# Exploring a minibinder against a beta/gamma crystallin protein

A leucine on a short helix, flanked by aspartate-rich loops, stands out on one face of this target, a beta/gamma crystallin 'Greek key' domain-containing protein from Pelobatoidea. The binder is a helical miniprotein of 77 residues. Every structure here comes from a model, and every effect on binding is predicted by evaluating those structures, not measured.

Target sequence: MSGIELFSERDFKGDSVSLDADTADLRLAGFDNYTKSMRITGDPWVVFAEVSYKGEFKAYKEGDYASIPSFENKISSVRVVKGGLSDPEITVYEHVNYGGRAVTLKKNAEDLRTYGFDKMISSHKVSRGGWILYENTHYQGNKMLALAGDQVPNYVPLGWNDKVSSIKLISALAANE

Starting binder: QIEFFRDEGRQELLEEFSEIRREFLSHPFFRNPEYQRELDRYMTIIRKQKNAKMLRRAIENLLEIAQEEEDEFDREN

In silico complex, binder last:
């Protein structure tokens, strides 16, 4: 069973809350900007600096994090990467609503021109793993996170239509003893 | 040690939280089905933890959020 337990003090001390699913607003659990240590069981989790899965984000594998350098007191939302990071797969589509040509990726794509798909993506589906879509080639510029189970039918209202030039697998930190 | 303090009054706090939930969901902003599902999920999480301090903290946060939305509505109307 996958889960994340957040603690208000380092070394798994203080107040705590245990979550087992994506959580968009930690204020509703009493834990916004309040975490100094955490435990992750099962699948990896992504933590976000803003509510609604916005802002800076970082992925962490299963393990015990007695401190969280760079994210101490900054976690406002969290998502689980259901199924883990193995066998990653994302399908990107030329048109909205999964229309037109499609490209299925299982590894990093530093320049979508190699697939004839540069600045053409209007929708996507992620079947496995975690992915970061970038505005410029070689993983540069603005970025958007895509995790297993996501189905984004229309990039236009998101401001991302026809803007993606590279796509990278997320990497997750492991706990240090 | 914290678990000993958590046991006292926890059932009373859970009953109080259920009452506040009913009042909270009567607020027009929170009658949206998606918010109701999310609130139910958080309440289930909090109840399973049996942590009176965190239960009270979550209740206080919910009341503050409802008040902020009510104040914003009043300023615009």
């Amino acid at each position: 069973m996958s889960g994340i337990e957040l603690f208000s003090e380092r070394d798994f001390k203080g107040d705590s809350v245990s979550l087992d699913a994506d959580t968009a607003d930690l204020r509703l659990a009493g834990f916004d900007n309040y975490t100094k240590s955490m435990r992750i069981t099962g699948d990896p989790w992504v933590v976000f600096a803003e509510v609604s899965y916005k802002g800076e984000f970082k992925a962490y594998k299963e393990g015990d994090y007695a401190s969280i350098p760079s994210f101490e007191n900054k976690i406002s939302s969290v998502r689980v990467v259901k199924g883990g990071l193995s066998d990653p797969e994302i399908t990107v589509y030329e048109h909205v609503n999964y229309g037109g040509r499609a490209v299925t990726l299982k590894k990093n794509a530093e320049d979508l021109r190699t697939y004839g798909f540069d600045k053409m993506i209007s929708s996507h589906k992620v079947s496995r793993g975690g992915w970061i879509l970038y505005e410029n080639t070689h993983y540069q510029g603005n970025k958007m996170l895509a995790l297993a189970g996501d189905q984004v039918p229309n990039y236009v209202p998101l401001g991302w239509n026809d803007k993606v030039s590279s796509i990278k697998l997320i990497s997750a930190l492991a706990a240090n003893e | 040690q914290i678990e000993f303090f958590r046991d006292e009054g926890r059932q009373e706090l859970l009953e109080e939280f259920s009452e506040i939930r009913r009042e909270f969901l009567s607020h027009p902003f929170f009658r949206n089905p998606e918010y109701q599902r999310e609130l139910d999920r958080y309440m289930t999480i909090i109840r399973k933890q049996k942590n009176a301090k965190m239960l009270r903290r979550a209740i206080e946060n919910l009341l503050e959020i409802a008040q902020e939305e009510e104040d914003e509505f009043d300023r615009e109307n």

Each mutant is made from the best design so far and compared with it. The starting binder has no reliable placement on the target.

## Mutant 1: Ile65Met

Q: What does Ile65Met do to the binder's predicted affinity for the target?

A: Nothing meaningful; it holds steady. In the mutant, Met65 on the binder's third helix rests against target Arg27 and Leu28. A flexible, nonpolar side chain can fit beside a leucine and the hydrocarbon stem of an arginine, but this brings no clear gain, and Ile65 stays.

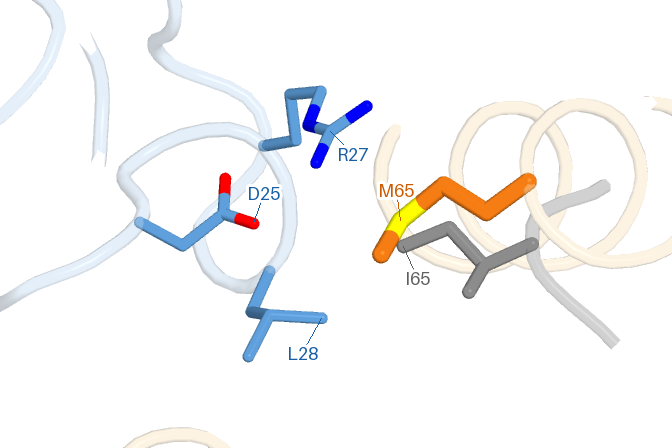
Ile65Met beside target Asp25, Arg27 and Leu28, with the old side chain gray, the new one orange and target residues blue. Each close-up shows one of several predicted models, with close polar atoms joined by dashes; the discussion ignores those that don't recur across predictions.

## Mutant 2: Gln49Trp + Arg57Ser

Q: Does Gln49Trp + Arg57Ser undermine the binder's prospects against the target?

A: Yes, it is predicted to do worse. The edits put a bulky ring in the loop before the binder's third helix and remove a long, positive side chain from that helix. Neither design settles convincingly on the target, so contacts cannot explain the decline or single out a cause. Both edits are dropped.

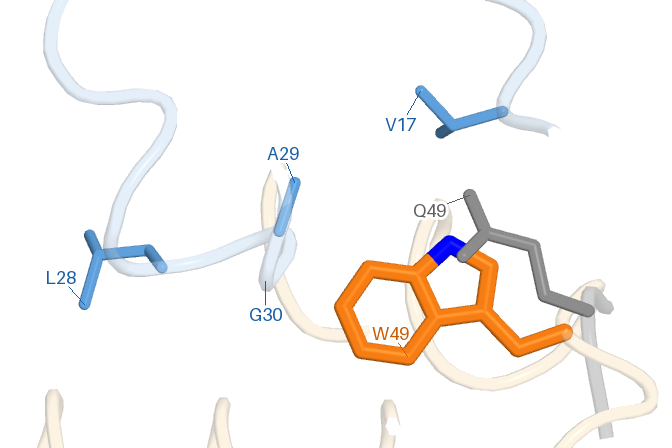
Gln49Trp near target Val17, Leu28, Ala29 and Gly30, with the old binder laid onto the new pose.

## Mutant 3: Met54Pro + Leu55Ile + Glu76Arg

Q: Could Met54Pro + Leu55Ile + Glu76Arg weaken the interaction with the target?

A: Unlikely; it is predicted to strengthen it greatly. The binder now takes up a defined position, with Pro54, near the start of its third helix, lying against target Asp15 and Phe31. Proline is well tolerated in a helix's first turn, and its ring makes a good partner for an aromatic side chain.

Binder Ile55 and Arg76 make no lasting contact with the target. That leaves proline the most obvious explanation, though the others could act through the binder's fold or charge. All three edits are carried forward.

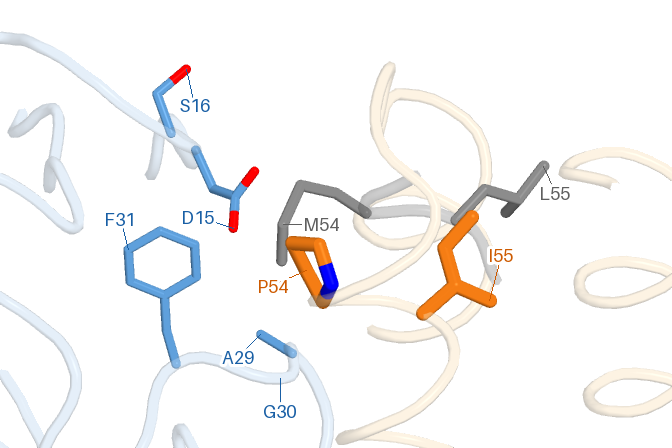
Met54Pro and Leu55Ile near target Asp15, Ser16, Ala29, Gly30 and Phe31.

## Mutant 4: Tyr42Ala

Q: Were the binder to carry Tyr42Ala, how would it fare against the target?

A: Far worse than the best design so far, by prediction. Tyr42, on the binder's second helix, lies against target Thr23, Asp25 and Leu28 and hydrogen-bonds to the backbone of Asp25. Alanine offers neither the broad ring nor the hydroxyl, and the model can no longer place the binder reliably. This single edit marks Tyr42 as a likely anchor, and the tyrosine stays.

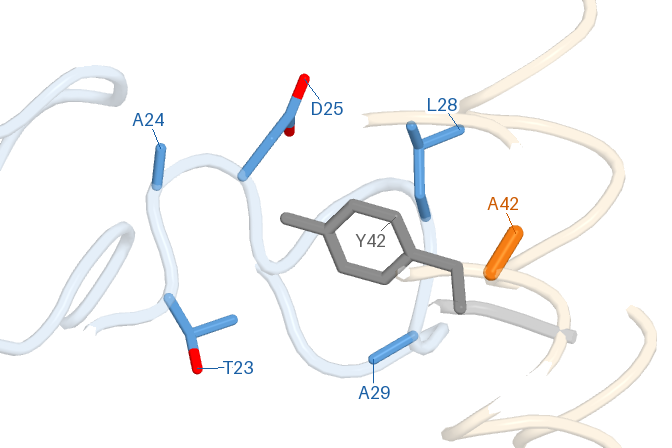
Tyr42Ala laid onto the earlier design's pose, with target Thr23, Ala24, Asp25, Leu28 and Ala29.

## Mutant 5: Arg41Lys

Q: What does Arg41Lys do to the expected affinity?

A: It leaves it about the same. Arg41, also on the binder's second helix, hydrogen-bonds to target Thr23 and to the backbone of Ala21 and Asp22. Lysine keeps only the bond to Asp22, while binder Gln49 gains contact with target Val17. Arginine's full set of bonds therefore seems dispensable, but lysine offers no advantage and is not adopted.

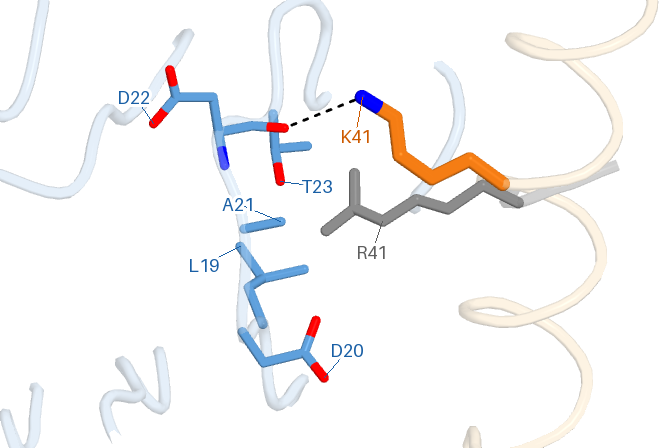
Arg41Lys beside the target stretch from Leu19 to Thr23.

## Mutant 6: Arg41Asp + Pro54Ala

Q: Does Arg41Asp + Pro54Ala undermine what the best design so far does well?

A: Yes, severely, according to the prediction. The binder loses its defined position, and with it the hydrogen bonds of Arg41 and the contacts of Pro54 with target Asp15 and Phe31. Aspartate is short, cannot donate bonds to backbone carbonyls when charged, and may be repelled by this acidic target loop. Alanine also offers less surface than proline. The two effects cannot be separated here, and neither edit is kept.

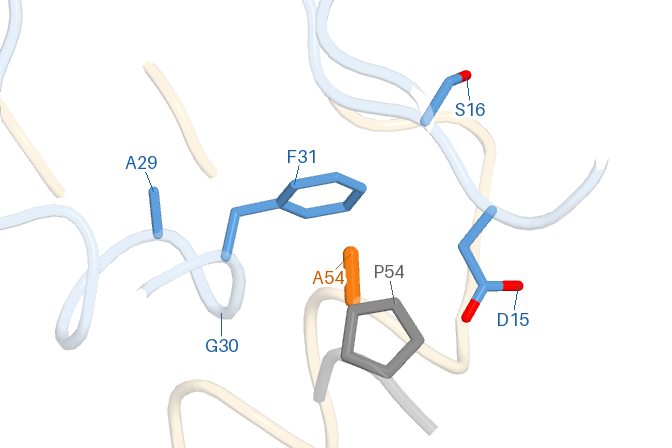
Pro54Ala near target Asp15, Ser16, Ala29, Gly30 and Phe31.

## Mutant 7: Ile45Val

Q: Could Ile45Val weaken the interaction?

A: Yes, it is predicted to. Valine, one carbon smaller, still reaches target Leu19 from the binder's second helix. Elsewhere, binder Gln49 and Ala58 gain contacts with target Val17 and Ala29, respectively, while binder Lys53 loses target Tyr34. The smaller side chain may let the binder shift, but these mixed changes do not clearly explain the decline. Ile45 stays.

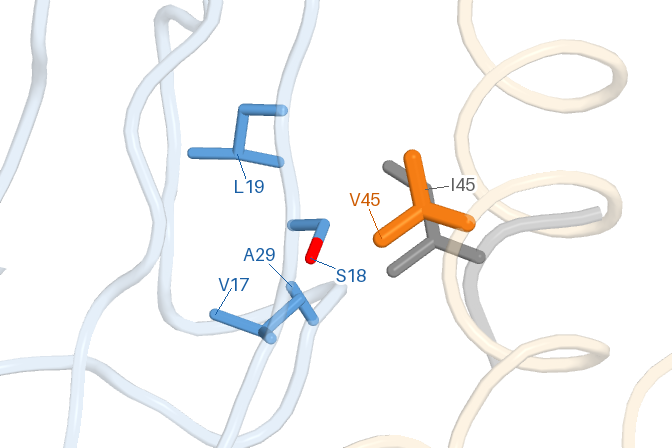
Ile45Val with target Val17, Ser18, Leu19 and Ala29.

## Mutant 8: Ile45Phe + Leu62Tyr

Q: How would a binder carrying Ile45Phe + Leu62Tyr fare?

A: Likely far worse than the best design so far, the model suggests. Binder Ile45 sits against target Leu19, and Leu62, on the third helix, against target Leu28. With aromatic rings at both positions, no dependable arrangement emerges. Crowding of these nonpolar contacts is a plausible cause, though either edit could be responsible. Both are discarded.

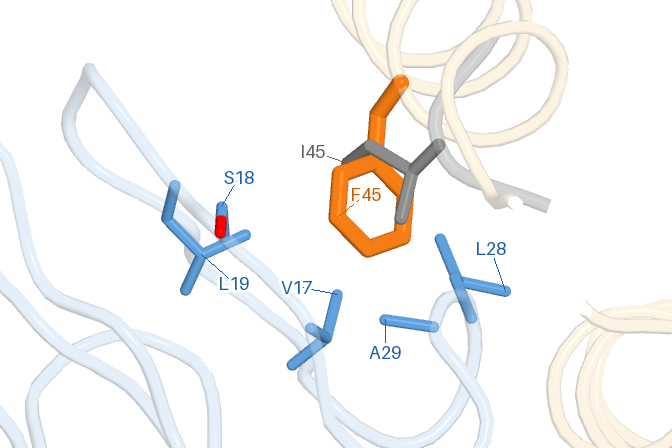
Ile45Phe with target Val17, Ser18, Leu19, Leu28 and Ala29.

## Mutant 9: Gln49Asn

Q: What does Gln49Asn do to the computed affinity?

A: Nothing of note. The binder's loop residue Gln49 only grazes target Ser16, Val17, Ala29 and Phe31. The shorter asparagine forms a hydrogen bond to the backbone of Ser16, but that bond may do little more than replace one with water. Gln49 is retained.

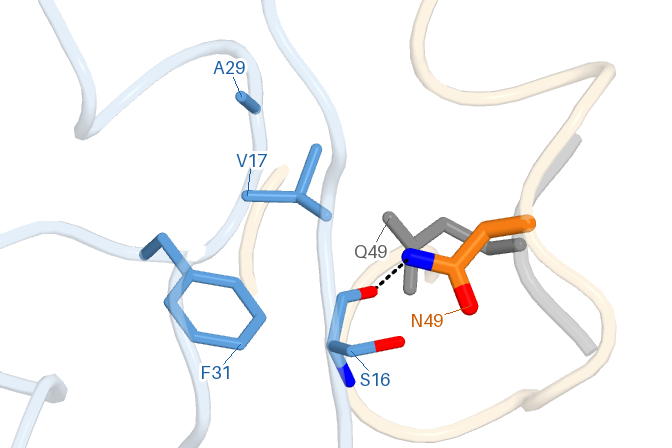
Gln49Asn near target Ser16, Val17, Ala29 and Phe31.

## Mutant 10: Arg41Tyr

Q: Does Arg41Tyr undermine what the best design so far does well?

A: No, it is predicted to build on it. Like arginine, binder Tyr41 hydrogen-bonds to target Thr23 and the backbone of Ala21. It gives up the bond to Asp22, but also lays its ring against Ala21 and Thr23.

Since lysine holds level with fewer bonds, the added packing is the likelier source of the gain. Positive charge is evidently not required here, despite the target's nearby aspartates. Tyr41 is carried forward.

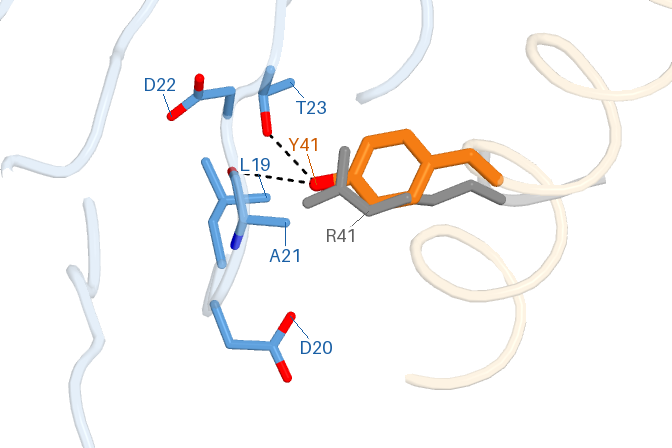
Arg41Tyr beside the target stretch from Leu19 to Thr23.

## Mutant 11: Leu14Val + Ile65Phe

Q: Could Leu14Val + Ile65Phe weaken the interaction?

A: Unlikely; the prediction is that it strengthens it. Position 14, on the binder's first helix, has no persistent target contact before or after. Binder Ile65 rests on target Arg27 and Leu28, whereas Phe65 merely brushes Leu28. Binder Ile46 and Ala58 also lose contact with target Ala29 and Leu28, respectively, and binder Asn51 loses its hydrogen bond to target Asp15.

These losses do not explain an improvement. A change in how the binder's helices fit together is possible, but neither edit can be credited alone. Both are carried forward.

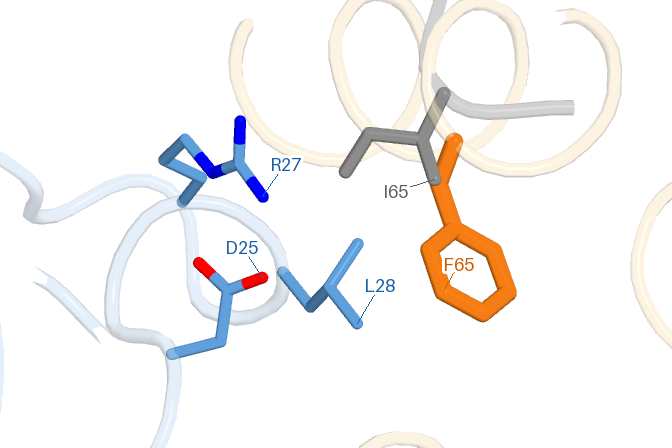
Ile65Phe beside target Asp25, Arg27 and Leu28.

## Mutant 12: Tyr42Ala + Gln49Asn

Q: Were the binder to carry Tyr42Ala + Gln49Asn, how would it fare?

A: It is expected to fare far worse than the best design so far. Binder Tyr42 now covers target Thr23, Asp25, Leu28 and Ala29 and bonds to the backbone of Ala24 and Asp25, while binder Gln49 bonds to the backbone of target Ser16. The mutant has no trustworthy placement. Earlier, Tyr42Ala alone caused the same collapse and Gln49Asn alone was neutral, so the missing tyrosine is the probable cause. Neither edit is kept.

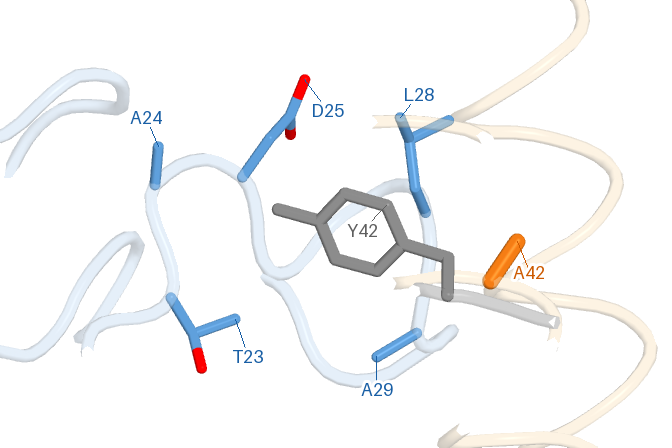
Tyr42Ala laid onto the earlier design's pose, with target Thr23, Ala24, Asp25, Leu28 and Ala29.

## Mutant 13: Gln49Asn + Asn51Ser + Pro54Ala

Q: What does Gln49Asn + Asn51Ser + Pro54Ala do to the predicted affinity?

A: It lowers it. Binder Asn49 loses glutamine's bond to target Ser16 and only skims Ser16, Val17 and Ala29. Ser51, in the same loop, keeps asparagine's contact with target Asp15 and adds a hydrogen bond to it. Binder Ala54 still meets target Phe31 but no longer Asp15, and binder Lys53 loses target Tyr34.

This end of the interface seems to loosen, though no single edit can be blamed, and all three are dropped. The binder does stay in place with Ala54, which suggests that Asp41 contributed to the collapse of mutant 6.

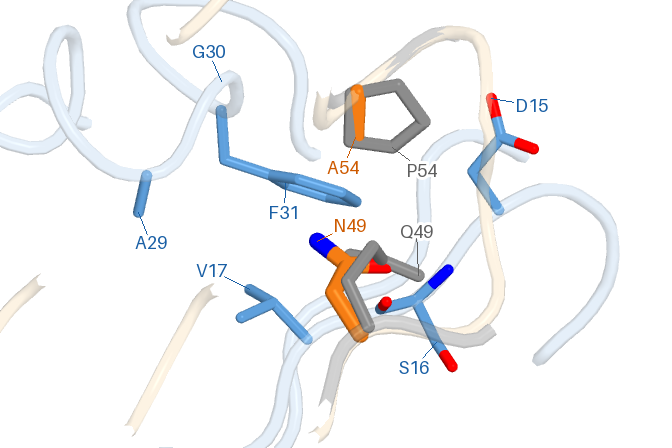
Pro54Ala and Gln49Asn with target Asp15, Ser16, Val17, Ala29, Gly30 and Phe31.

## Mutant 14: Gln1Met + Glu38Gln

Q: Does Gln1Met + Glu38Gln undermine the best design so far?

A: No, it is predicted to keep pace. The binder's first residue has no stable target contact in either form. On the second helix, Glu38 has none either, and the uncharged Gln38 comes just within reach of target Leu28. Both positions appear peripheral, and the edits are not adopted.

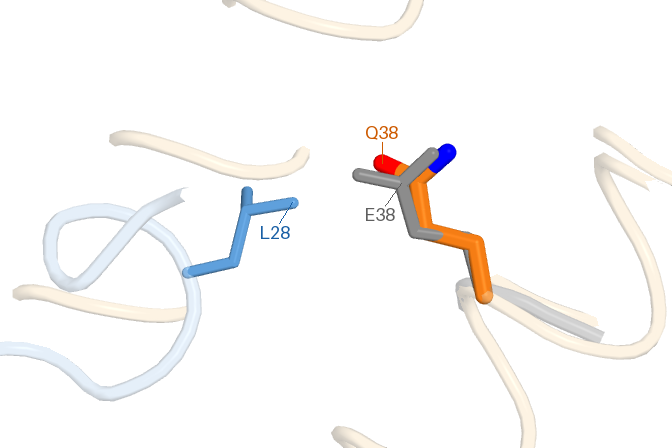
Glu38Gln near target Leu28.

## Mutant 15: Ile45Val

Q: Could Ile45Val weaken the interaction in the present design?

A: Unlikely; modelled binding stays similar. Binder Ile45 now touches target Leu19 and Ala29, and valine keeps only Leu19. Binder Asn51 gains a hydrogen bond to the backbone of target Ser16, which may compensate. The same edit does worse in mutant 7, so its cost seems to depend on the rest of the binder. Ile45 stays.

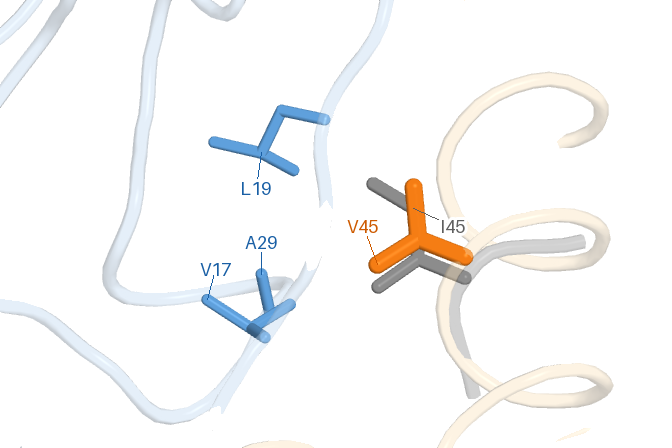
Ile45Val with target Val17, Leu19 and Ala29.

## The best design

The overall best is mutant 11, which carries Leu14Val + Arg41Tyr + Met54Pro + Leu55Ile + Ile65Phe + Glu76Arg. It is predicted to bind far better than the starting binder, and its interface is modelled with confidence.

Final binder: QIEFFRDEGRQELVEEFSEIRREFLSHPFFRNPEYQRELDYYMTIIRKQKNAKPIRRAIENLLEFAQEEEDEFDRRN

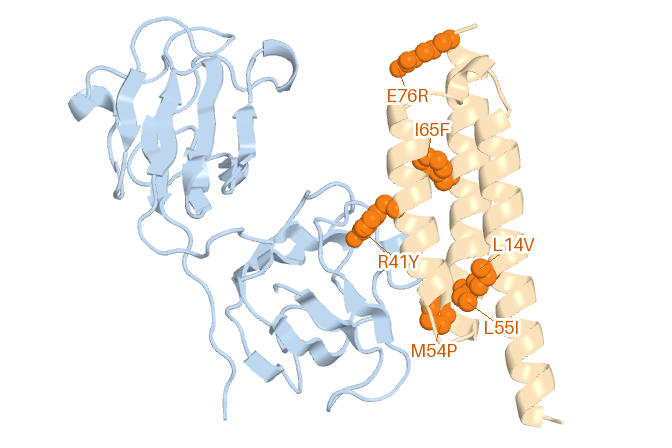
The whole final complex, with the target pale blue, the binder pale orange and the side chains that differ from the start as orange spheres.

## What this target wants

The predictions favor neighboring tyrosines at binder positions 41 and 42, combining ring packing with hydrogen bonds along the target loop from Ala21 to Asp25. These two positions have the most direct support from single edits.

They also favor medium-sized aliphatic side chains at binder positions 45 and 62, with isoleucine against target Leu19 and Ala29 and leucine against target Leu28. Proline is the preferred residue at binder position 54, against target Asp15 and Phe31, although it is never tested alone.

Around this core, binder Gln49 bonds to the backbone of target Ser16, Asn51 meets target Asp15, Lys53 meets target Tyr34, and the small Ala58 fits against target Ala29. Binder Arg57 bonds to the backbone of target Gly30 and Asp32, and binder Asn61 to that of target Arg27. The models thus favor polar side chains able to reach the target's backbone, though an extra hydrogen bond does not guarantee a gain.

Above all, the predictions argue against cutting binder Tyr42 down to alanine. Valine at 45 is neutral at best. On the weaker evidence of combined edits, they also disfavor aspartate at 41, alanine at 54, aromatic rings at both 45 and 62, and tryptophan at 49 paired with serine at 57.